How can an antibody grip a surface where oily side chains sit among charges of both signs? This site, on the STAS/SEC14 domain-containing protein from Blastopirellula, is mostly helical and mixes leucine, isoleucine and phenylalanine with glutamate and arginine. A binder has to cover the nonpolar patches while giving a partner to any charge it shields from water.

Target sequence: MVSQVDFTIEDDILVAKVSGVWRKPADSLATLQQILEKAEAEDLHQVLYLSEVTGSAPSTLEAHFLGERAAAILGPLVLGYVPVAEREAKLEESVRFITQVAQNRGLLSRQFADQTAARGWLSRQRAG

Starting antibody Fv: VH: QVQLQQSGPELVRPGVSVKISCKGSGYHFTWHLIHWVKQSHAESLEWIGVIVSKNGNTNYNQKFKDKATMTVDISSSTAYLELARLTSEDSAIYYCARSISYDAPFDYWGQGTLVTVSS VL: DIVMTQTPKFLLVSAGDKVTITCKASQSVGYYLTWYQQKPGQSPKLLIYYSEVRYTGVPDRFTGSGYGTDFTFTISTVQAEDLAVYFCQQTKSLPTTFGGGTKVEIK

This is the structural model for those sequences.
Amino acid sequence: MVSQVDFTIEDDILVAKVSGVWRKPADSLATLQQILEKAEAEDLHQVLYLSEVTGSAPSTLEAHFLGERAAAILGPLVLGYVPVAEREAKLEESVRFITQVAQNRGLLSRQFADQTAARGWLSRQRAG
Amino acid sequence: QVQLQQSGPELVRPGVSVKISCKGSGYHFTWHLIHWVKQSHAESLEWIGVIVSKNGNTNYNQKFKDKATMTVDISSSTAYLELARLTSEDSAIYYCARSISYDAPFDYWGQGTLVTVSS
Amino acid sequence: DIVMTQTPKFLLVSAGDKVTITCKASQSVGYYLTWYQQKPGQSPKLLIYYSEVRYTGVPDRFTGSGYGTDFTFTISTVQAEDLAVYFCQQTKSLPTTFGGGTKVEIK
């Protein structure tokens, strides 16, 4: 069940380090909700999502559902996603699909190979 | 902390209107939606409708479309429910509640506003 | 409208008992099923959302499961403070609709 989320704040970016073993959509939904709640509490709009999550890849139907939920739940935010642990190709493919579904529904999000690129992009998305 | 503070109880005669307020604090009011729910008795919850705090767009339960009017004032972070032409059937506790999207759970609820319509 | 049929309507149990409440939707709601607790004189409080996700601070004795039309809410070892009315809600489609509630009393 539950993924672990550890938060830090760096240069007005909410850094969410997500770890644990993915088993089902509920694990991802809990994580998304925690990110929204922390961003709202800290009055932050830019999120760096660092994923160390392992385990099964979501099915295509599950990934589509998760993309819809990501857009709905994280809609107020800008999201940079970085996989920080080497993972199976199927899981990486599912994450790309989830990201695309969320983008098509209006979430301002991008996936990056490294944190430096993600942080740079997030900084450019800040208001003002 | 997140809080939805509703206006106090209303005791009114049939045929008048009442306007209930719901003030949000401790969160970004325009990130969320405000729902209104009627509780006629302990085991009866009915959804009245939802208003998008950012732009005032509404979606009403068809059952309440001729009874209820929802509005929002962003500058005061307050949502309103107006109930028209009250009858004894409108006596209930009315709650506001927030969600992040149309299909999301209601994570915070107001304390409720008792409306009593006496003849 | 999606009808939510919640059973039982009433439970009288002893502290330490397992409580099971079911909620059946008239058509599929996927994962979009929420459980609330309403203690006497209080507003509803969120317990479980998206069928099985426990809200922050909710004790482990509260669990939810199900997908589609058949959903279950369980209190593994009921405690005196769990005296409340419990409601399910579907949020898949507007109008969002609630079950008829289950009153749980502890003897």

Every structure and every effect on binding described here comes from computation, not experiment. Numbering runs sequentially along each chain. Antibody residues are marked heavy or light, and each variant is built on and compared with the current lead, initially the starting design.

## Heavy 98 and 100

What happens when heavy Arg98→His and heavy Ile100→Leu are combined? Both sit in CDR-H3, where Arg98 forms a salt bridge with target Glu40 and Ile100 rests against target Leu36 and Ile73.

Result: The variant is far inferior by the score and is dropped. It cannot be placed reliably on the target. Histidine is shorter than arginine and mostly neutral, so a lost salt bridge is plausible, but the two edits cannot be judged separately.

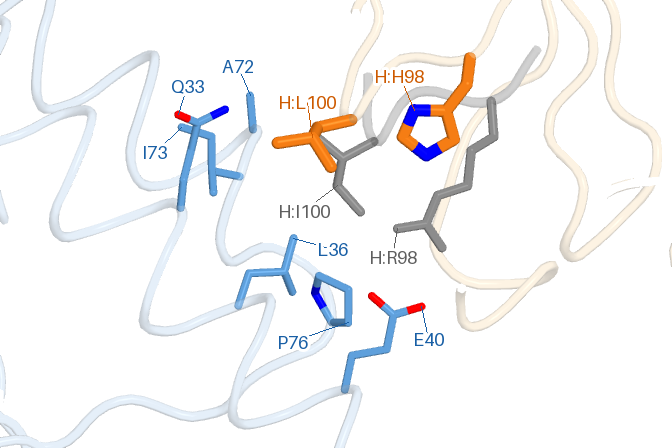
Heavy Arg98→His and Ile100→Leu near target Leu36, Glu40 and Ile73, with old side chains in gray, new ones in orange and target residues in blue. In every panel, a dashed line is a polar contact in that particular model; some don't hold up in repeat predictions, and the text doesn't count them.

## Heavy 98 alone

How does heavy Arg98→Ile fare, with a branched hydrocarbon replacing the partner of target Glu40?

Result: The edit is computed to be strongly unfavorable, and again no dependable binding geometry emerges. Isoleucine offers a carboxylate neither charge nor hydrogen bonds, which likely explains the loss. Arg98 stays.

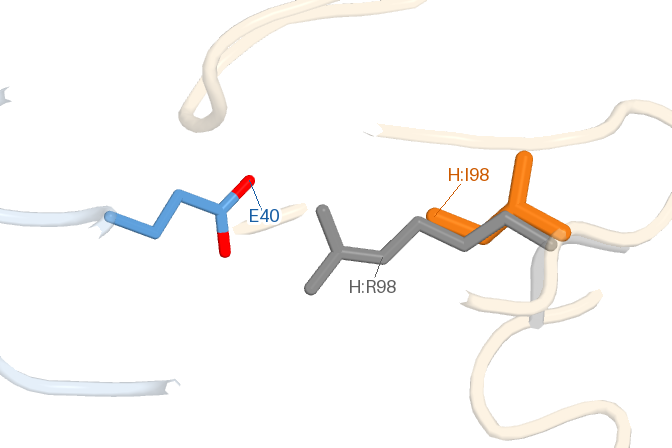
Heavy Arg98→Ile beside target Glu40.

## Light 32 and 50

What do light Tyr32→Glu and light Tyr50→Ile do together? Tyr32, in CDR-L1, lies against target Phe65 and Arg69 and hydrogen-bonds to the arginine. Tyr50, in CDR-L2, contacts target Leu29 and Arg69.

Result: By the score, the pair is inferior to the current lead. Light Glu32 makes a salt bridge with target Arg69, and light Ile50 meets target Ala26, Leu29 and Ala30. The antibody shifts, however: heavy Trp31 trades target Pro76 for Asp43, and heavy His28 and His32 each lose a hydrogen bond. The new charge pair apparently does not repay the loss of two rings and the rearrangement.

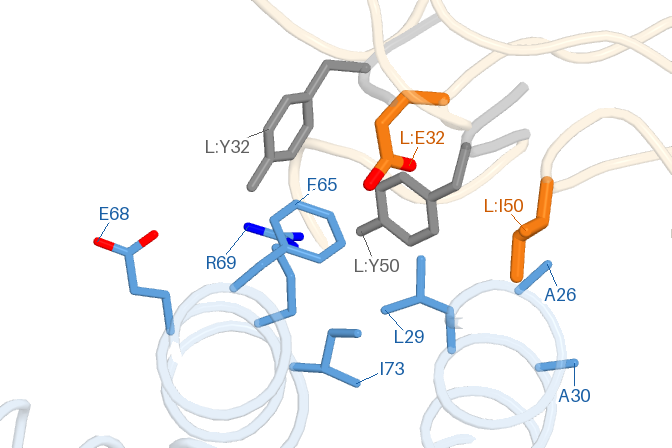
Light Tyr32→Glu and Tyr50→Ile among target Ala26, Leu29, Phe65 and Arg69.

## Heavy 104

Does heavy Ala104→Ser matter? This CDR-H3 alanine has no consistent contact with the target.

Result: The variant is superior by the score and becomes the current lead. The serine only grazes target Arg69. A small hydroxyl may suit that charged neighborhood, though so faint a contact does not really explain the gain.

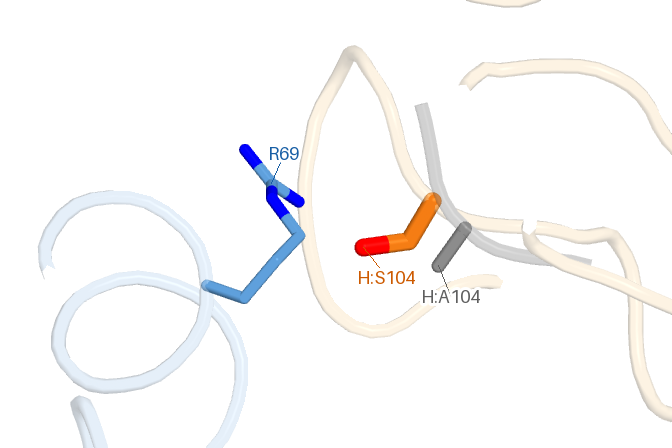
Heavy Ala104→Ser near target Arg69.

## Leucine at light 52

What follows from light Glu52→Leu, which removes the charge from a CDR-L2 residue lying against target Ala26?

Result: The score is essentially unchanged, so the edit is not kept. Leucine just brushes target Ala26. Elsewhere, heavy Ile100 reaches target Ala72 and heavy Ser104 hydrogen-bonds to target Arg69, with no net benefit. The charge at light 52 seems dispensable.

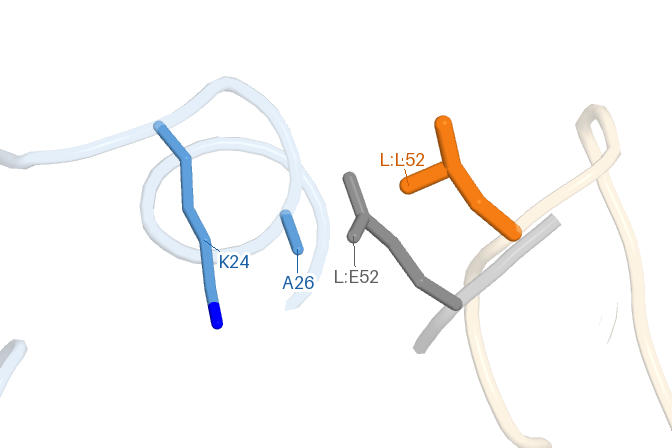
Light Glu52→Leu near target Lys24 and Ala26.

## Arginine at light 50

What is the effect of light Tyr50→Arg? In the current lead, this tyrosine touches target Leu29, Phe65 and Arg69 and hydrogen-bonds to Arg69.

Result: This is computed to be highly unfavorable, and the model settles on no trustworthy complex. The edit removes a ring from nonpolar neighbors and puts a positive charge near target Arg69, and both probably hurt.

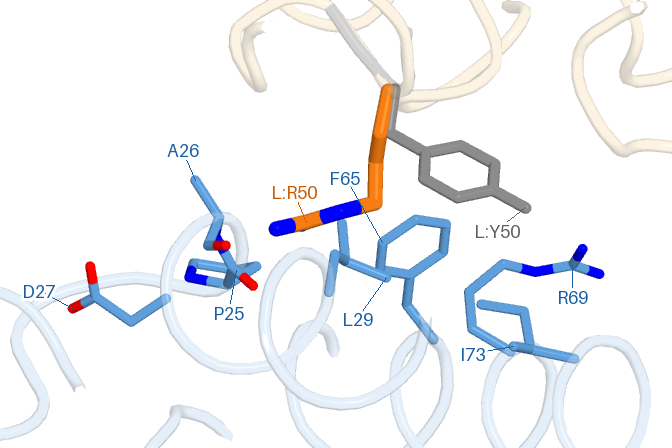
Light Tyr50→Arg, overlaid on the current lead's pose, among target Leu29, Phe65, Arg69 and Ile73.

## Phenylalanine at light 52

How does light Glu52→Phe compare, placing a ring where glutamate meets target Ala26?

Result: Variant and current lead are about level by the score, and Glu52 remains. The ring covers target Pro25 as well as Ala26, but extra contact at what is probably the rim of the interface appears to count for little.

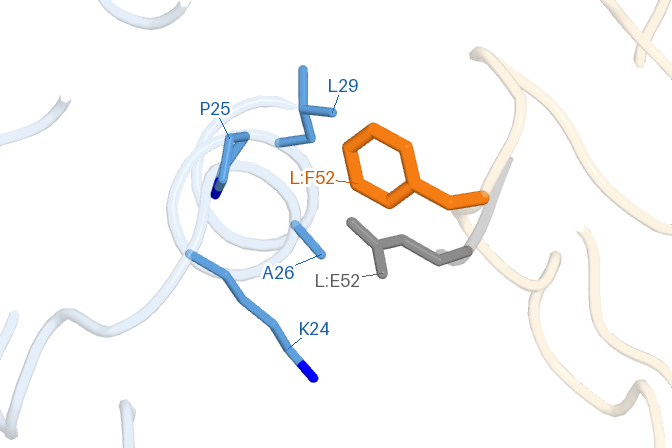
Light Glu52→Phe near target Lys24, Pro25 and Ala26.

## Leucine at light 50

What does light Tyr50→Leu do to the position that spans target Leu29, Phe65 and Arg69?

Result: The variant is markedly inferior by the score. Leucine keeps only target Leu29. Light Tyr32 also loses its hydrogen bond to target Arg69, and heavy His28 no longer lies against target Glu40. Hydrophobicity alone seems insufficient: tyrosine's broad ring and hydroxyl probably serve both the nonpolar patch and the arginine, as none of the replacements does.

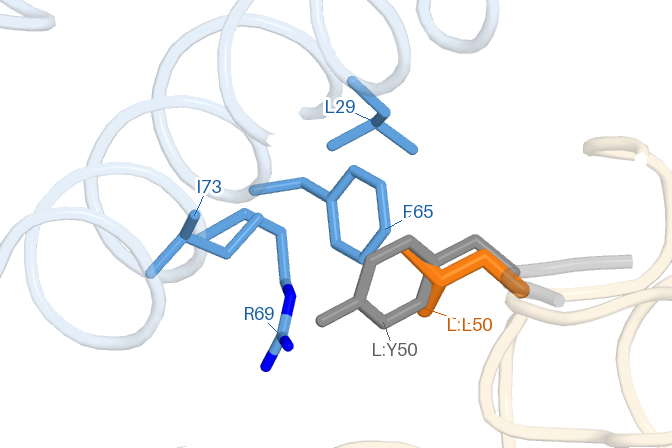
Light Tyr50→Leu among target Leu29, Phe65, Arg69 and Ile73.

## Aspartate at light 52

And light Glu52→Asp, which keeps the charge beside target Ala26 but shortens the side chain?

Result: The edit is computed to be roughly neutral and is left out. Aspartate makes no lasting target contact, while heavy Ile100 and Ser104 gain the same contacts as in the Leu52 variant. With aliphatic, aromatic and short acidic residues all faring alike, light 52 looks tolerant.

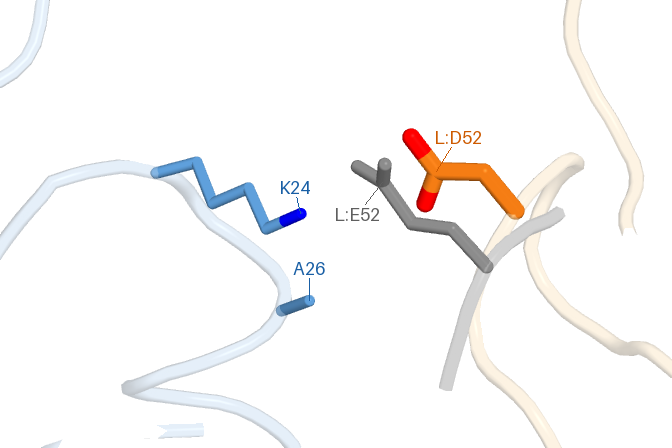
Light Glu52→Asp near target Lys24 and Ala26.

## Tyrosine at heavy 103

What comes of heavy Asp103→Tyr? This CDR-H3 aspartate forms a salt bridge with target Arg69.

Result: The score puts the variant far below the current lead, and its placement on the target is uncertain. Tyrosine can lie against arginine, but here it removes the countercharge and adds bulk that may not fit.

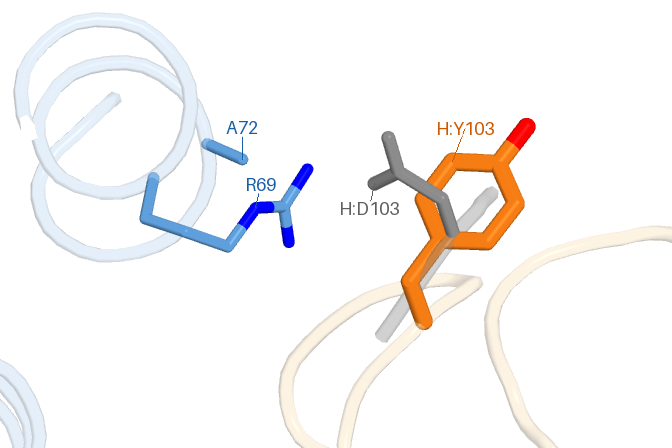
Heavy Asp103→Tyr near target Arg69 and Ala72.

## Serine at heavy 103

How does heavy Asp103→Ser behave, giving target Arg69 a small neutral neighbor in place of its acidic partner?

Result: It is computed to be unfavorable, though less so than tyrosine. Serine hydrogen-bonds to target Arg69, while light Tyr50 stops resting against that arginine. A hydrogen bond seems only a partial substitute for the salt bridge, and Asp103 is retained.

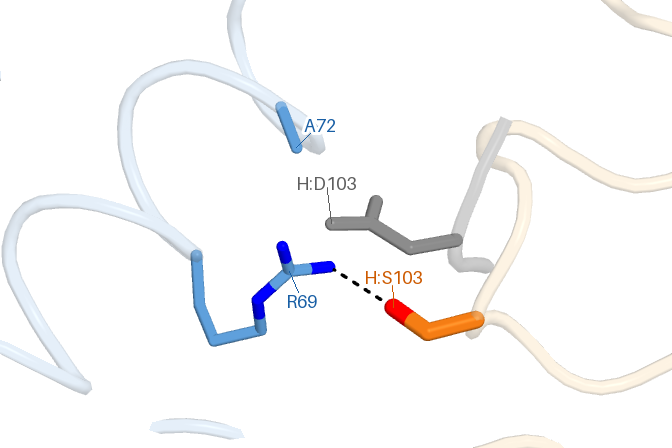
Heavy Asp103→Ser near target Arg69 and Ala72.

## Tryptophan at light 32

What does light Tyr32→Trp change? In the current lead, the tyrosine contacts target Phe65 and Arg69 and hydrogen-bonds to target Glu68 and Arg69.

Result: The variant is inferior by the score. Tryptophan holds only target Phe65. Farther off, light Thr56 gains a hydrogen bond to target Glu37 and heavy His28 loses its packing against target Glu40. Together with the earlier glutamate variant, this suggests that the position needs both a ring and a well-placed polar tip.

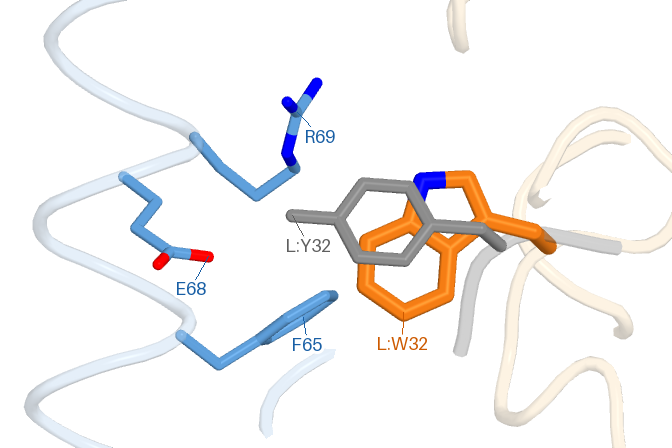
Light Tyr32→Trp beside target Phe65, Glu68 and Arg69.

## Threonine at heavy 98

What about heavy Arg98→Thr, a short polar residue in place of the salt bridge to target Glu40?

Result: The edit is computed to be unfavorable, if less severely than the earlier changes here. Threonine has no persistent contact with the target. All the replacements lack arginine's reach and firm positive charge, the likely common cause.

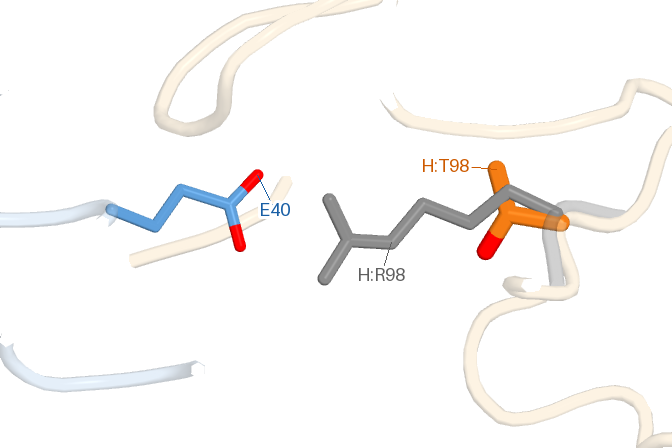
Heavy Arg98→Thr beside target Glu40.

## Light 49

What happens with light Tyr49→Met? This framework tyrosine, just before CDR-L2, only skims target Leu29 and Gln33.

Result: Computed to be favorable, the edit joins heavy Ser104 in the current lead. Methionine settles against target Gln33, light Tyr50 reaches target Ile73, and light Thr56 hydrogen-bonds to target Glu37, although heavy His28 loses some contact with target Glu40. The slimmer, flexible side chain may let the light chain sit more snugly on the helices.

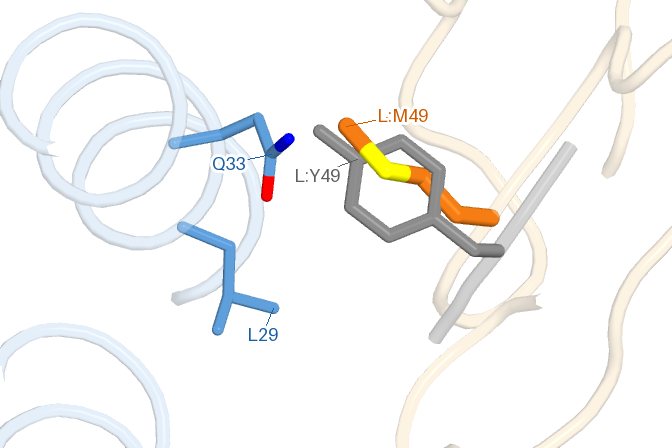
Light Tyr49→Met near target Leu29 and Gln33.

## Heavy 31

How does methionine do in heavy Trp31→Met? This CDR-H1 tryptophan contacts Leu36 and Glu40 on a target helix, and His45, Pro76 and Leu77 in target loops.

Result: By the score the variant is inferior, so Trp31 stays. Methionine retains only target Pro76, and heavy His28 and His32 both lose hydrogen bonds to target Glu40. The wide, rigid indole probably fills this hollow and positions its neighbors in a way that a thin chain cannot.

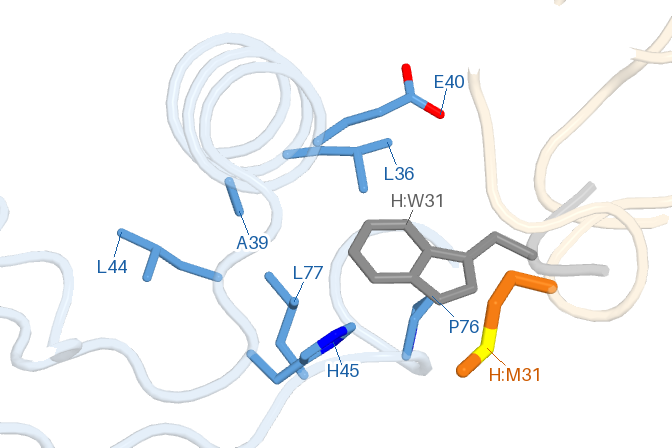
Heavy Trp31→Met among target Leu36, Glu40, His45, Pro76 and Leu77.

## Heavy 33 and 101

What do heavy Leu33→Ala and heavy Ser101→Ala do together? Leu33, in CDR-H1, makes no regular target contact, and Ser101, in CDR-H3, lightly touches target Arg69 and Ala72.

Result: The pair is superior by the score and is carried forward. Heavy Ala33 remains clear of the target, and heavy Ala101 just grazes target Ala72. These contacts do not explain the gain, and neither edit can be credited alone.

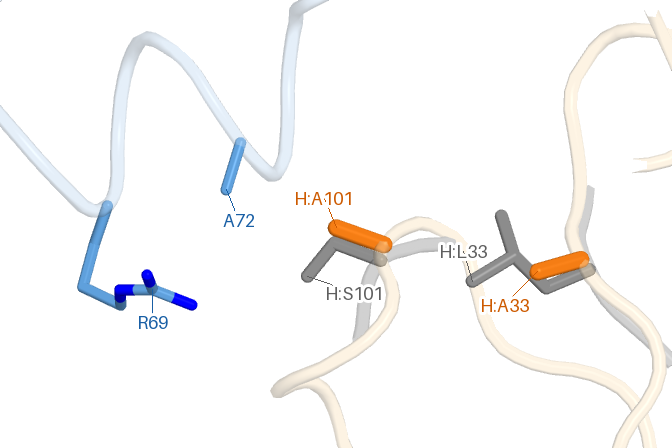
Heavy Leu33→Ala and Ser101→Ala, shown with target Arg69 and Ala72.

## The resulting design

The best design overall carries heavy Leu33→Ala, Ser101→Ala and Ala104→Ser, plus light Tyr49→Met. It is far superior to the start by the score, and its interface is predicted with confidence.

Final sequence: VH: QVQLQQSGPELVRPGVSVKISCKGSGYHFTWHAIHWVKQSHAESLEWIGVIVSKNGNTNYNQKFKDKATMTVDISSSTAYLELARLTSEDSAIYYCARSIAYDSPFDYWGQGTLVTVSS VL: DIVMTQTPKFLLVSAGDKVTITCKASQSVGYYLTWYQQKPGQSPKLLIMYSEVRYTGVPDRFTGSGYGTDFTFTISTVQAEDLAVYFCQQTKSLPTTFGGGTKVEIK

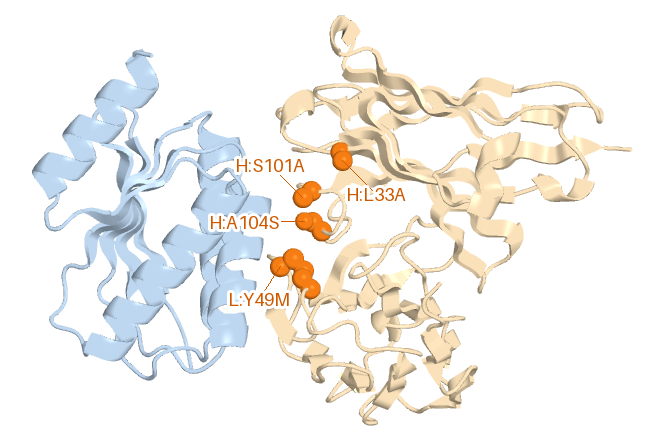
The whole final complex, with the target in pale blue, the antibody in pale orange and side chains that differ from the start as orange spheres.

## What this target wants

The predictions favor two charge pairs: a long, positive arginine at heavy 98 for target Glu40, and an aspartate at heavy 103 for target Arg69. They also favor three aromatic residues. Heavy Trp31 fills the hollow around target Leu36, Pro76 and Leu77, while light Tyr32 and Tyr50 provide rings and hydroxyls around target Leu29, Phe65 and Arg69. Heavy His28 and His32 add hydrogen bonds to target Glu40, and heavy Ile100 covers target Leu36 and Ile73, though none of these three is varied alone.

The computed gains come from positions with little or no initial contact: flexible methionine at light 49, serine at heavy 104, and alanines at heavy 33 and 101 as a pair. Light 52 appears permissive, even though its glutamate pairs with target Lys24 in the final model.

The predictions argue against neutralizing either central salt bridge, placing a positive charge at light 50, or exchanging the three key rings for aliphatic chains or, at light 32, a larger ring.